# Designing an antibody Fv against LsrG

The target is the autoinducer 2-degrading protein LsrG from Alphaproteobacteria.

Target sequence: MFVVTVEVVLKEDVIEELRSAFLAMDKASAEEAGCIKYVSSADVHDPRIIRIYEEWESMDALTLHFKTPHMTEFQKVFASVEASSMQAKVYEISRELPFPN

Starting Fv, numbered sequentially along each chain: VH: DVQLQESGPGLVKPSQSLSLTCSVTGYSKNLIYYDSWIRQFPGNKLEWMGYIIGESHTDFNPSLKSRFSITRDTSKNQFFLKLNSVTTEDTATYYCTRNTVFTNYFEFWGQGTSVTVSS VL: DIQLTQTTSSLSASLGDRVTISCRASQDIDDYLNWYQQKPDGTVKLLIYYASNLASGVPSRFTASGSGRDYSLAISNLEQEDIATYFCQQSYSDLATFGGGTKLEIK

Predicted starting complex, target first:
């Protein structure tokens, strides 16, 4: 199982203009084979910061995700938006541990 | 900053295999990248050869599919091309490239390495 | 395969001129068209992505436009460092393809 974390920092507070793009991306991504979870969230303290939390069954599923039409459309929407950063990290999960007492 | 450098032989004999290495520095360990090979023939024609993404997911130009492979060694931050049964038509400058999965273009380019196939 | 045609293989211009380089796709590629500069020493860098977006560190005298099948790169106020070959490249299909290149010389 793989966890992906994405952070997008916008130069200006334009999240309302992008909300539909994030909603469409989240919905389409959650319907992909091998997608366990795909959720976009706004930072409660800074509305320019958006975080995406993803869980995938395999690297093959994640690799195919980057080739989907909805990923390509998302990239195109963000080509013209002024973002100060966009970072993504992938973690391979060796095991899930019980929550400590 | 991301930096790429090709290395390998500049001269290969016909019917042998061409092997090149791309060494990468200045990258984030946890990011996923498209790692690609592009070659430029005499006369300036550029040809996309293929990519590797993730550990082993590859896609190649159909013109090369049976002769060509890409592999990577993530512990050394290197990826490799192997082109079997070369002919003089494989004489070219070979570039390695890397881009993040957020982009659909070849973001970072190596310097290019010239390979001549001749007797 | 999507073919990209740069009908002008070379052009010559003077310092301070404006030039336009054309690229035509064999089908509609929905703005998935990039431009690259190859210097005489063989080094390559991205200039333009998604038809009209200027890559980081590229001077604003470079502009690009187009849609559908027809795209262009314009260079204003030509400088000596603009001596290069310019390539278009499509990312609409998984099989990336390049134009034949347009060599720019400064006379």
């Amino acid at each position: 199982m793989f966890v992906v974390t994405v952070e997008v920092v916008l130069k200006e507070d334009v999240i309302e203009e992008l909300r539909s793009a994030f909603l469409a991306m989240d919905k389409a991504s959650a319907e992909e084979a091998g997608c366990i979870k795909y959720v976009s969230s706004a930072d409660v303290h800074d509305p320019r910061i958006i975080r995406i939390y993803e869980e995938w069954e395999s690297m093959d599923a994640l690799t195919l995700h980057f080739k989907t039409p909805h990923m390509t459309e998302f990239q195109k929407v963000f080509a013209s938006v002024e973002a100060s950063s966009m970072q993504a990290k992938v973690y391979e999960i060796s095991r899930e541990l019980p929550f400590p007492n | 900053d991301v930096q790429l450098q090709e290395s390998g032989p500049g001269l290969v004999k016909p019917s042998q295999s061409l092997s090149l290495t791309c060494s990468v520095t200045g990258y984030s360990k946890n990011l996923i990248y498209y790692d690609s090979w592009i070659r430029q023939f005499p006369g300036n024609k550029l040809e996309w050869m293929g990519y590797i993404i993730g550990e082993s997911h590859t896609d190649f130009n159909p013109s090369l599919k049976s002769r060509f492979s890409i592999t990577r060694d993530t512990s050394k931050n290197q990826f490799f091309l192997k082109l079997n049964s070369v002919t003089t038509e494989d004489t070219a400058t070979y570039y390695c490239t890397r881009n993040t999965v957020f982009t659909n273009y070849f973001e970072f380019w190596g310097q290019g390495t010239s390979v001549t196939v001749s007797s | 395969d999507i073919q990209l045609t740069q009908t002008t293989s070379s052009l010559s211009a003077s310092l301070g001129d404006r030039v336009t380089i054309s690229c035509r796709a064999s089908q509609d590629i929905d703005d998935y068209l990039n431009w690259y500069q190859q210097k005489p020493d063989g080094t390559v860098k991205l200039l333009i992505y998604y038809a009209s977006n200027l890559a980081s560190g590229v001077p604003s005298r470079f502009t690009a436009s187009g849609s559908g099948r027809d795209y262009s790169l314009a260079i204003s106020n030509l400088e000596q460092e603009d001596i290069a070959t310019y390539f278009c490249q499509q990312s609409y299909s998984d099989l990336a393809t390049f134009g034949g290149g347009t060599k720019l010389e400064i006379k």

All structures and binding outcomes here come from computation, not from experiments.

## VH N30 to K

Problem: VH N30 rests against the target's K89. What does N to K at position 30 do?

Solution: The variant ranks lower, with no reliable pose. Placing lysine beside lysine may cause repulsion.

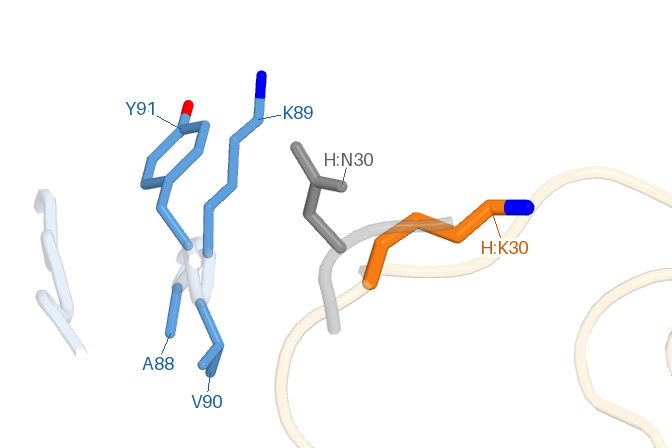
VH N to K at position 30, overlaid on the earlier pose near target K89, with the old side chain gray, the new one orange and target residues blue. The close-ups each come from a single predicted structure, whose polar contacts are dashed; the text goes by what most predictions agree on, which may be fewer bonds.

## VH G54 to K, T103 to P

Problem: VH G54 grazes target M59, and VH T103 grazes target Q75. How do G to K at position 54 and T to P at position 103 fare?

Solution: The pair is predicted to be damaging, and its placement is uncertain. Charge near a greasy residue or a stiffened loop could be responsible.

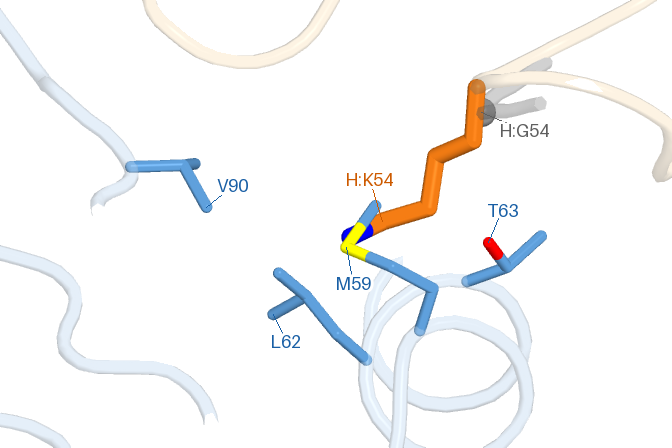
VH G to K at position 54, overlaid on the earlier pose near target M59, L62 and V90.

## VH N30 to Y

Problem: Does Y suit the spot where VH N30 meets target K89, with N to Y at position 30?

Solution: It is inferior by the score and finds no dependable pose. Tyrosine is uncharged, so size may be the difficulty it shares with lysine.

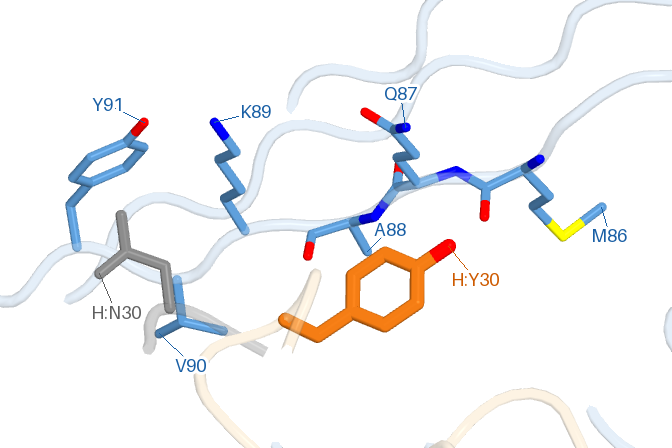
VH N to Y at position 30, overlaid on the earlier pose beside target Q87, A88 and K89.

## VH L31 to K

Problem: VH L31 lies against target A88. What follows from L to K at position 31?

Solution: The swap is predicted to destabilize the complex, leaving the pose unresolved. A charge probably suits this nonpolar contact poorly.

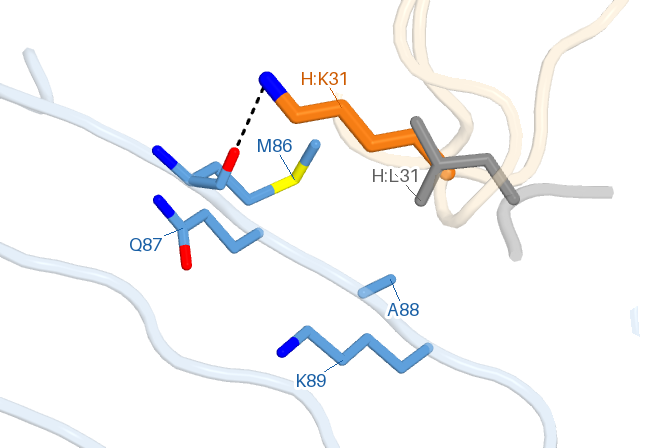
VH L to K at position 31, with target M86 through K89.

## VH F102 to R

Problem: VH F102 touches target V6, M86 and A88. What about R, through F to R at position 102?

Solution: This variant ranks lower and cannot be placed with confidence. Burying arginine among nonpolar side chains is likely costly.

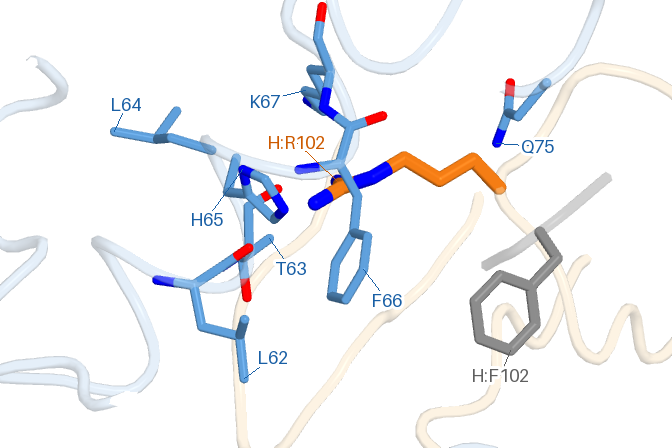
VH F to R at position 102, overlaid on the earlier pose near target F66, K67 and Q75.

## VH N30 to H, I32 to L

Problem: VH N30 contacts target K89, while VH I32 meets target L62, F66 and V90. What comes of N to H at position 30 with I to L at position 32?

Solution: Together they are inferior by the score, with no trustworthy pose. Histidine is another larger residue at 30, but leucine's different branching could matter too.

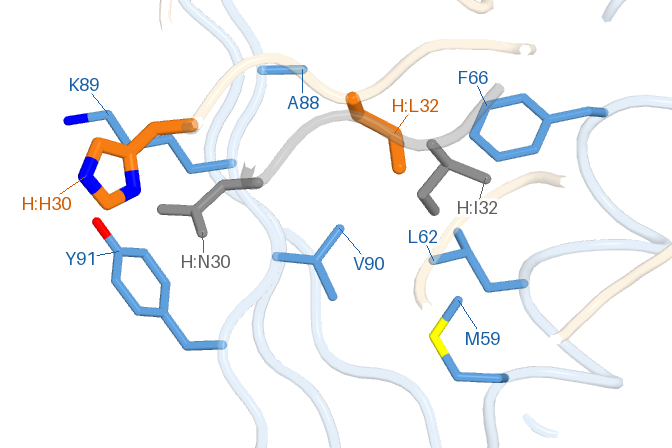
VH N to H at position 30 and I to L at position 32, with target L62, F66, K89 and V90.

## VH Y51 to T, D59 to Y

Problem: VH Y51 leans on target K67, which VH D59 only brushes. How do Y to T at position 51 and D to Y at position 59 perform?

Solution: The predicted effect is damaging, and the docking is uncertain. Losing either a ring or a negative charge near the lysine might explain it.

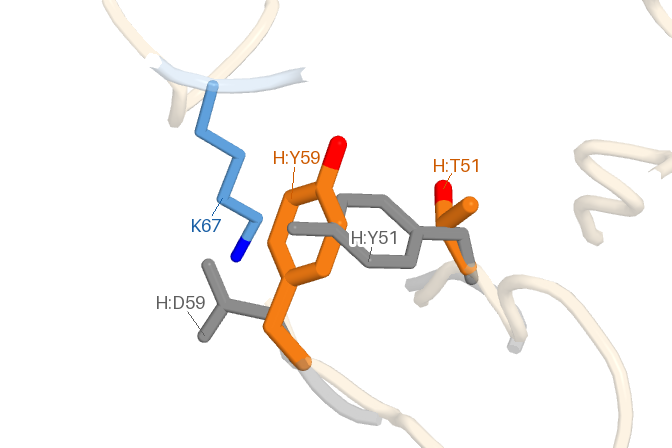
VH Y to T at position 51 and D to Y at position 59, overlaid on the earlier pose near target K67.

## VH I53 to V

Problem: VH I53 touches target T63. What is the effect of I to V at position 53?

Solution: Valine ranks lower and yields no settled pose, so the starting design remains the incumbent. The known contacts do not explain why one methyl group matters.

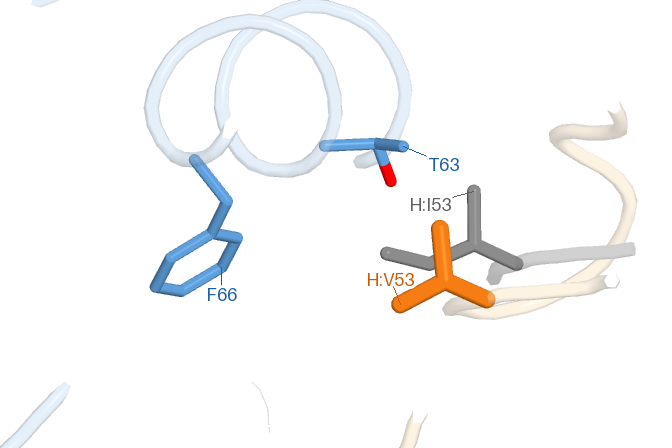
VH I to V at position 53, with target T63 and F66.

## VH G54 to F

Problem: VH G54 has only a glancing contact with target M59. What happens with G to F at position 54?

Solution: The variant is far superior by the score and becomes the incumbent. The ring settles against target M59, L62, F66 and V90, probably covering a hydrophobic patch that glycine leaves open.

VH I53 loses target T63, but the first VH loop engages more closely. Its N30 hydrogen-bonds to target K89, while its L31 and I32 reach target M86 and A88, respectively.

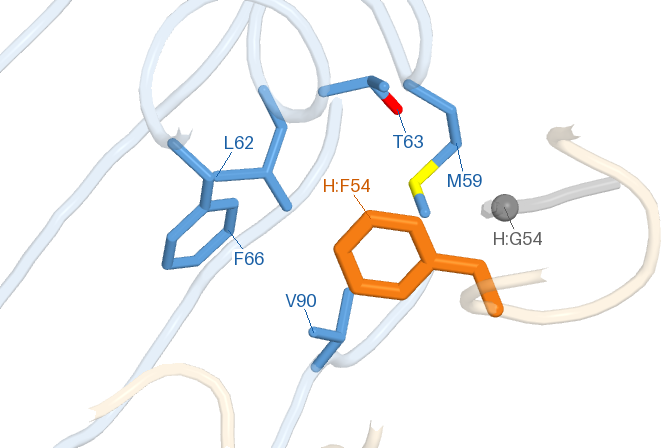
VH G to F at position 54, with target M59, L62, F66 and V90.

## VH D59 to E, VL N53 to K

Problem: VH D59 now has no consistent partner, and VL N53 skims target A79 and S80. What do D to E at position 59 and N to K at position 53 bring?

Solution: The pair is predicted to be advantageous, and both swaps are carried forward. VH E59 forms a salt bridge with target K67, plausibly through its longer reach, and VL K53 lies against target A79. Hydrogen bonds from VH H57 to target D60 and from VL Y49 to the target's A79 backbone disappear. Neither swap can take sole credit.

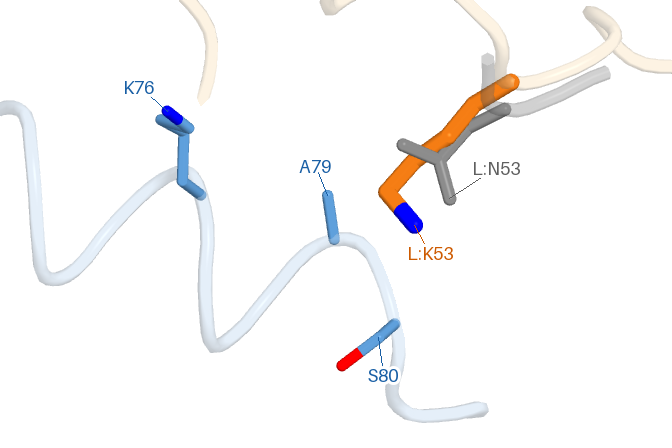
VL N to K at position 53, with target K76, A79 and S80.

## VH H57 to D, E59 to D

Problem: VH H57 touches target T63, and VH E59 pairs with target K67. Where do H to D at position 57 and E to D at position 59 lead?

Solution: The variant ranks below the incumbent. VH D57 still meets target T63, but VH D59 loses the salt bridge, and VH L31 leaves target M86. Aspartate seems too short at 59, though a new acid near target D60 may also hurt.

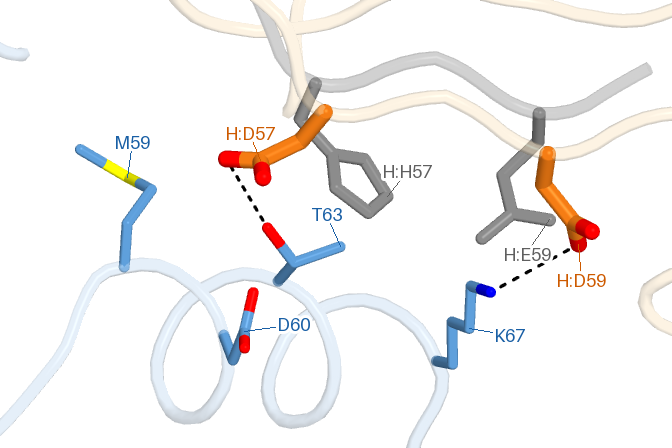
VH H to D at position 57 and E to D at position 59, with target D60, T63 and K67.

## VH F54 to W, VL Y50 to F

Problem: VH F54 covers target M59, L62, T63, F66 and V90, while VL Y50 meets target Q75, K76 and A79. How do F to W at position 54 and Y to F at position 50 compare?

Solution: They are predicted to destabilize the complex. VH W54 keeps the nonpolar contacts and hydrogen-bonds to target T63, but VL F50 retains only target A79. VH N104 gains a hydrogen bond to target Q75, while backbone hydrogen bonds from VH V101 to target Q75 and VL D30 to target K76 vanish. Added bulk or the missing hydroxyl may be responsible.

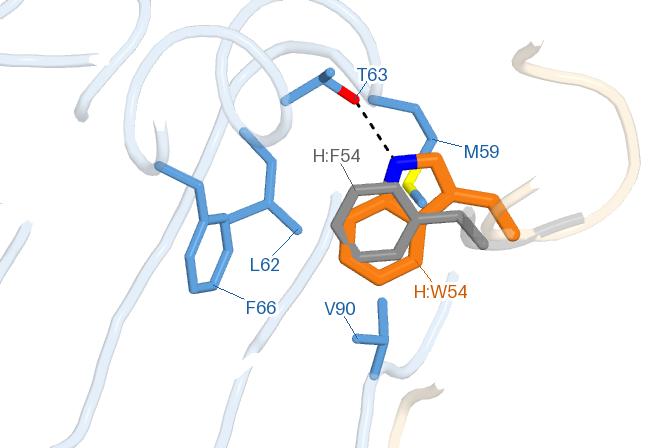
VH F to W at position 54, with target M59, L62, T63, F66 and V90.

## VL Y50 to N

Problem: VL Y50 spans target Q75, K76 and A79. What does Y to N at position 50 do alone?

Solution: It ranks far lower. Asparagine scarcely reaches target K76 and A79, and VH I32 loses a contact with target K89. Polarity apparently cannot replace the broad ring against this helix.

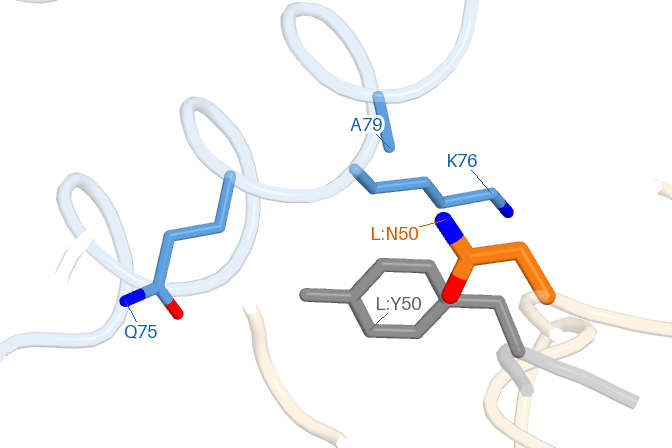
VL Y to N at position 50, with target Q75, K76 and A79.

## VH F54 to L, VL Y49 to K

Problem: VH F54 sits on the target's patch around L62, and framework residue VL Y49 brushes target A79. What results from F to L at position 54 with Y to K at position 49?

Solution: Superior by the score, this variant becomes the incumbent. VH L54 keeps target M59, L62, T63 and F66 but gives up V90. VH I53 gains target F66, VH I32 loses target K89, and VL K49 stays marginal. Leucine appears sufficient for the patch, but the contacts do not reveal which swap helps.

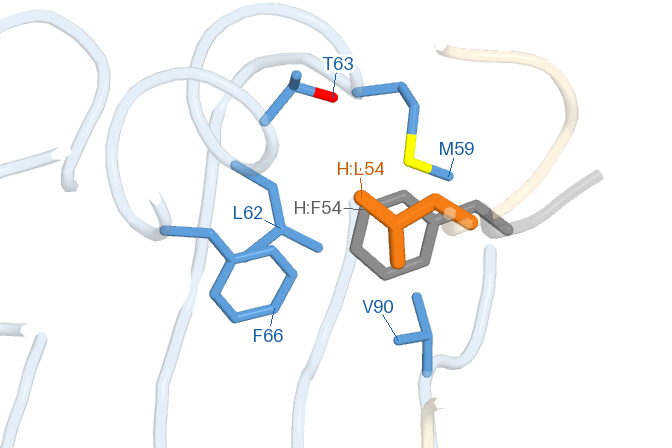
VH F to L at position 54, with target M59, L62, T63, F66 and V90.

## VH L54 to F, V101 to I

Problem: VH L54 contacts target M59, L62, T63 and F66. VH V101 touches target F66 and makes a backbone hydrogen bond to Q75. What about L to F at position 54 with V to I at position 101?

Solution: The pair is predicted to be tolerated, ranking about level, so the incumbent stays. VH F54 regains target V90, and VH I101 keeps valine's contacts. VH I32 recovers target K89 as VH I53 releases target F66. Both leucine and phenylalanine seem to suit position 54.

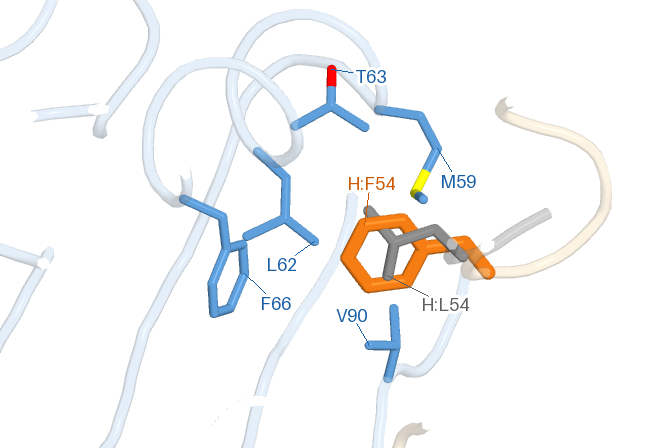
VH L to F at position 54, with target M59, L62, F66 and V90.

## VH I32 to T, V101 to W

Problem: VH I32 meets target F66, A88 and V90, and VH V101 contacts target F66 and Q75. How do I to T at position 32 and V to W at position 101 fare?

Solution: The prediction is severely damaging, and the pose shifts. VH W101 reaches target V6, F66, M71 and F74, and VH F102 gains target F78. VH T32 keeps only target A88, hydrogen-bonding to its backbone, while VH N30 loses its hold on target Q87, A88 and K89. The new nonpolar contacts probably fail to repay those lost along the strand.

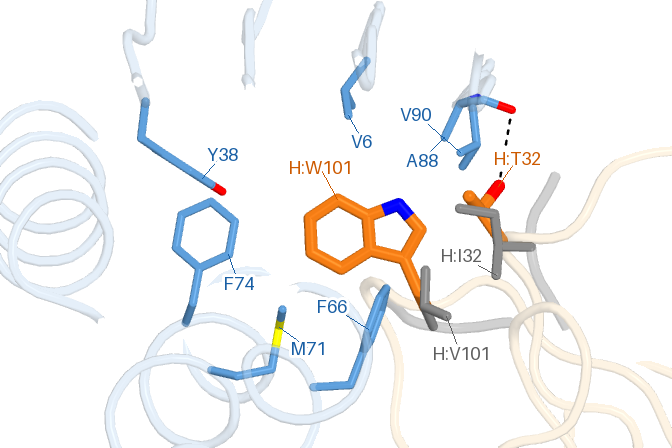
VH I to T at position 32 and V to W at position 101, with target V6, F66, M71, F74 and A88.

## What this target wants

The best design carries VH L54 and E59 with VL K49 and K53. It ranks far above the start, with a confidently modelled interface.

Final sequence: VH: DVQLQESGPGLVKPSQSLSLTCSVTGYSKNLIYYDSWIRQFPGNKLEWMGYIILESHTEFNPSLKSRFSITRDTSKNQFFLKLNSVTTEDTATYYCTRNTVFTNYFEFWGQGTSVTVSS VL: DIQLTQTTSSLSASLGDRVTISCRASQDIDDYLNWYQQKPDGTVKLLIKYASKLASGVPSRFTASGSGRDYSLAISNLEQEDIATYFCQQSYSDLATFGGGTKLEIK

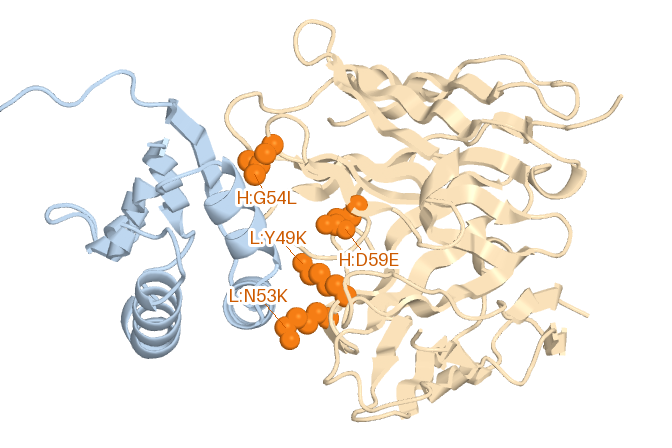
The final complex, with the target pale blue, the binder pale orange and side chains that differ from the start as orange spheres.

The predictions favor a hydrophobic center: leucine or phenylalanine at VH 54 against target M59, L62 and F66, supported by isoleucines at VH 32 and 53 and a modest branched residue at VH 101. Along the target's M86 to V90 strand, they favor nonpolar VH L31 and F102, plus compact VH N30 for hydrogen bonding.

Around that center, they favor acids that reach the target's lysines, with VH E59 on K67 and VL D30 on K76. VL Y32 and Y50 cover the helical surface from target T72 to A79.

They argue against positive charges at VH 31 or 102, larger residues at VH 30, shortening VH I53 and removing the ring at VL 50. Tryptophan at VH 54 or 101 also ranks lower, though each appears only alongside another swap.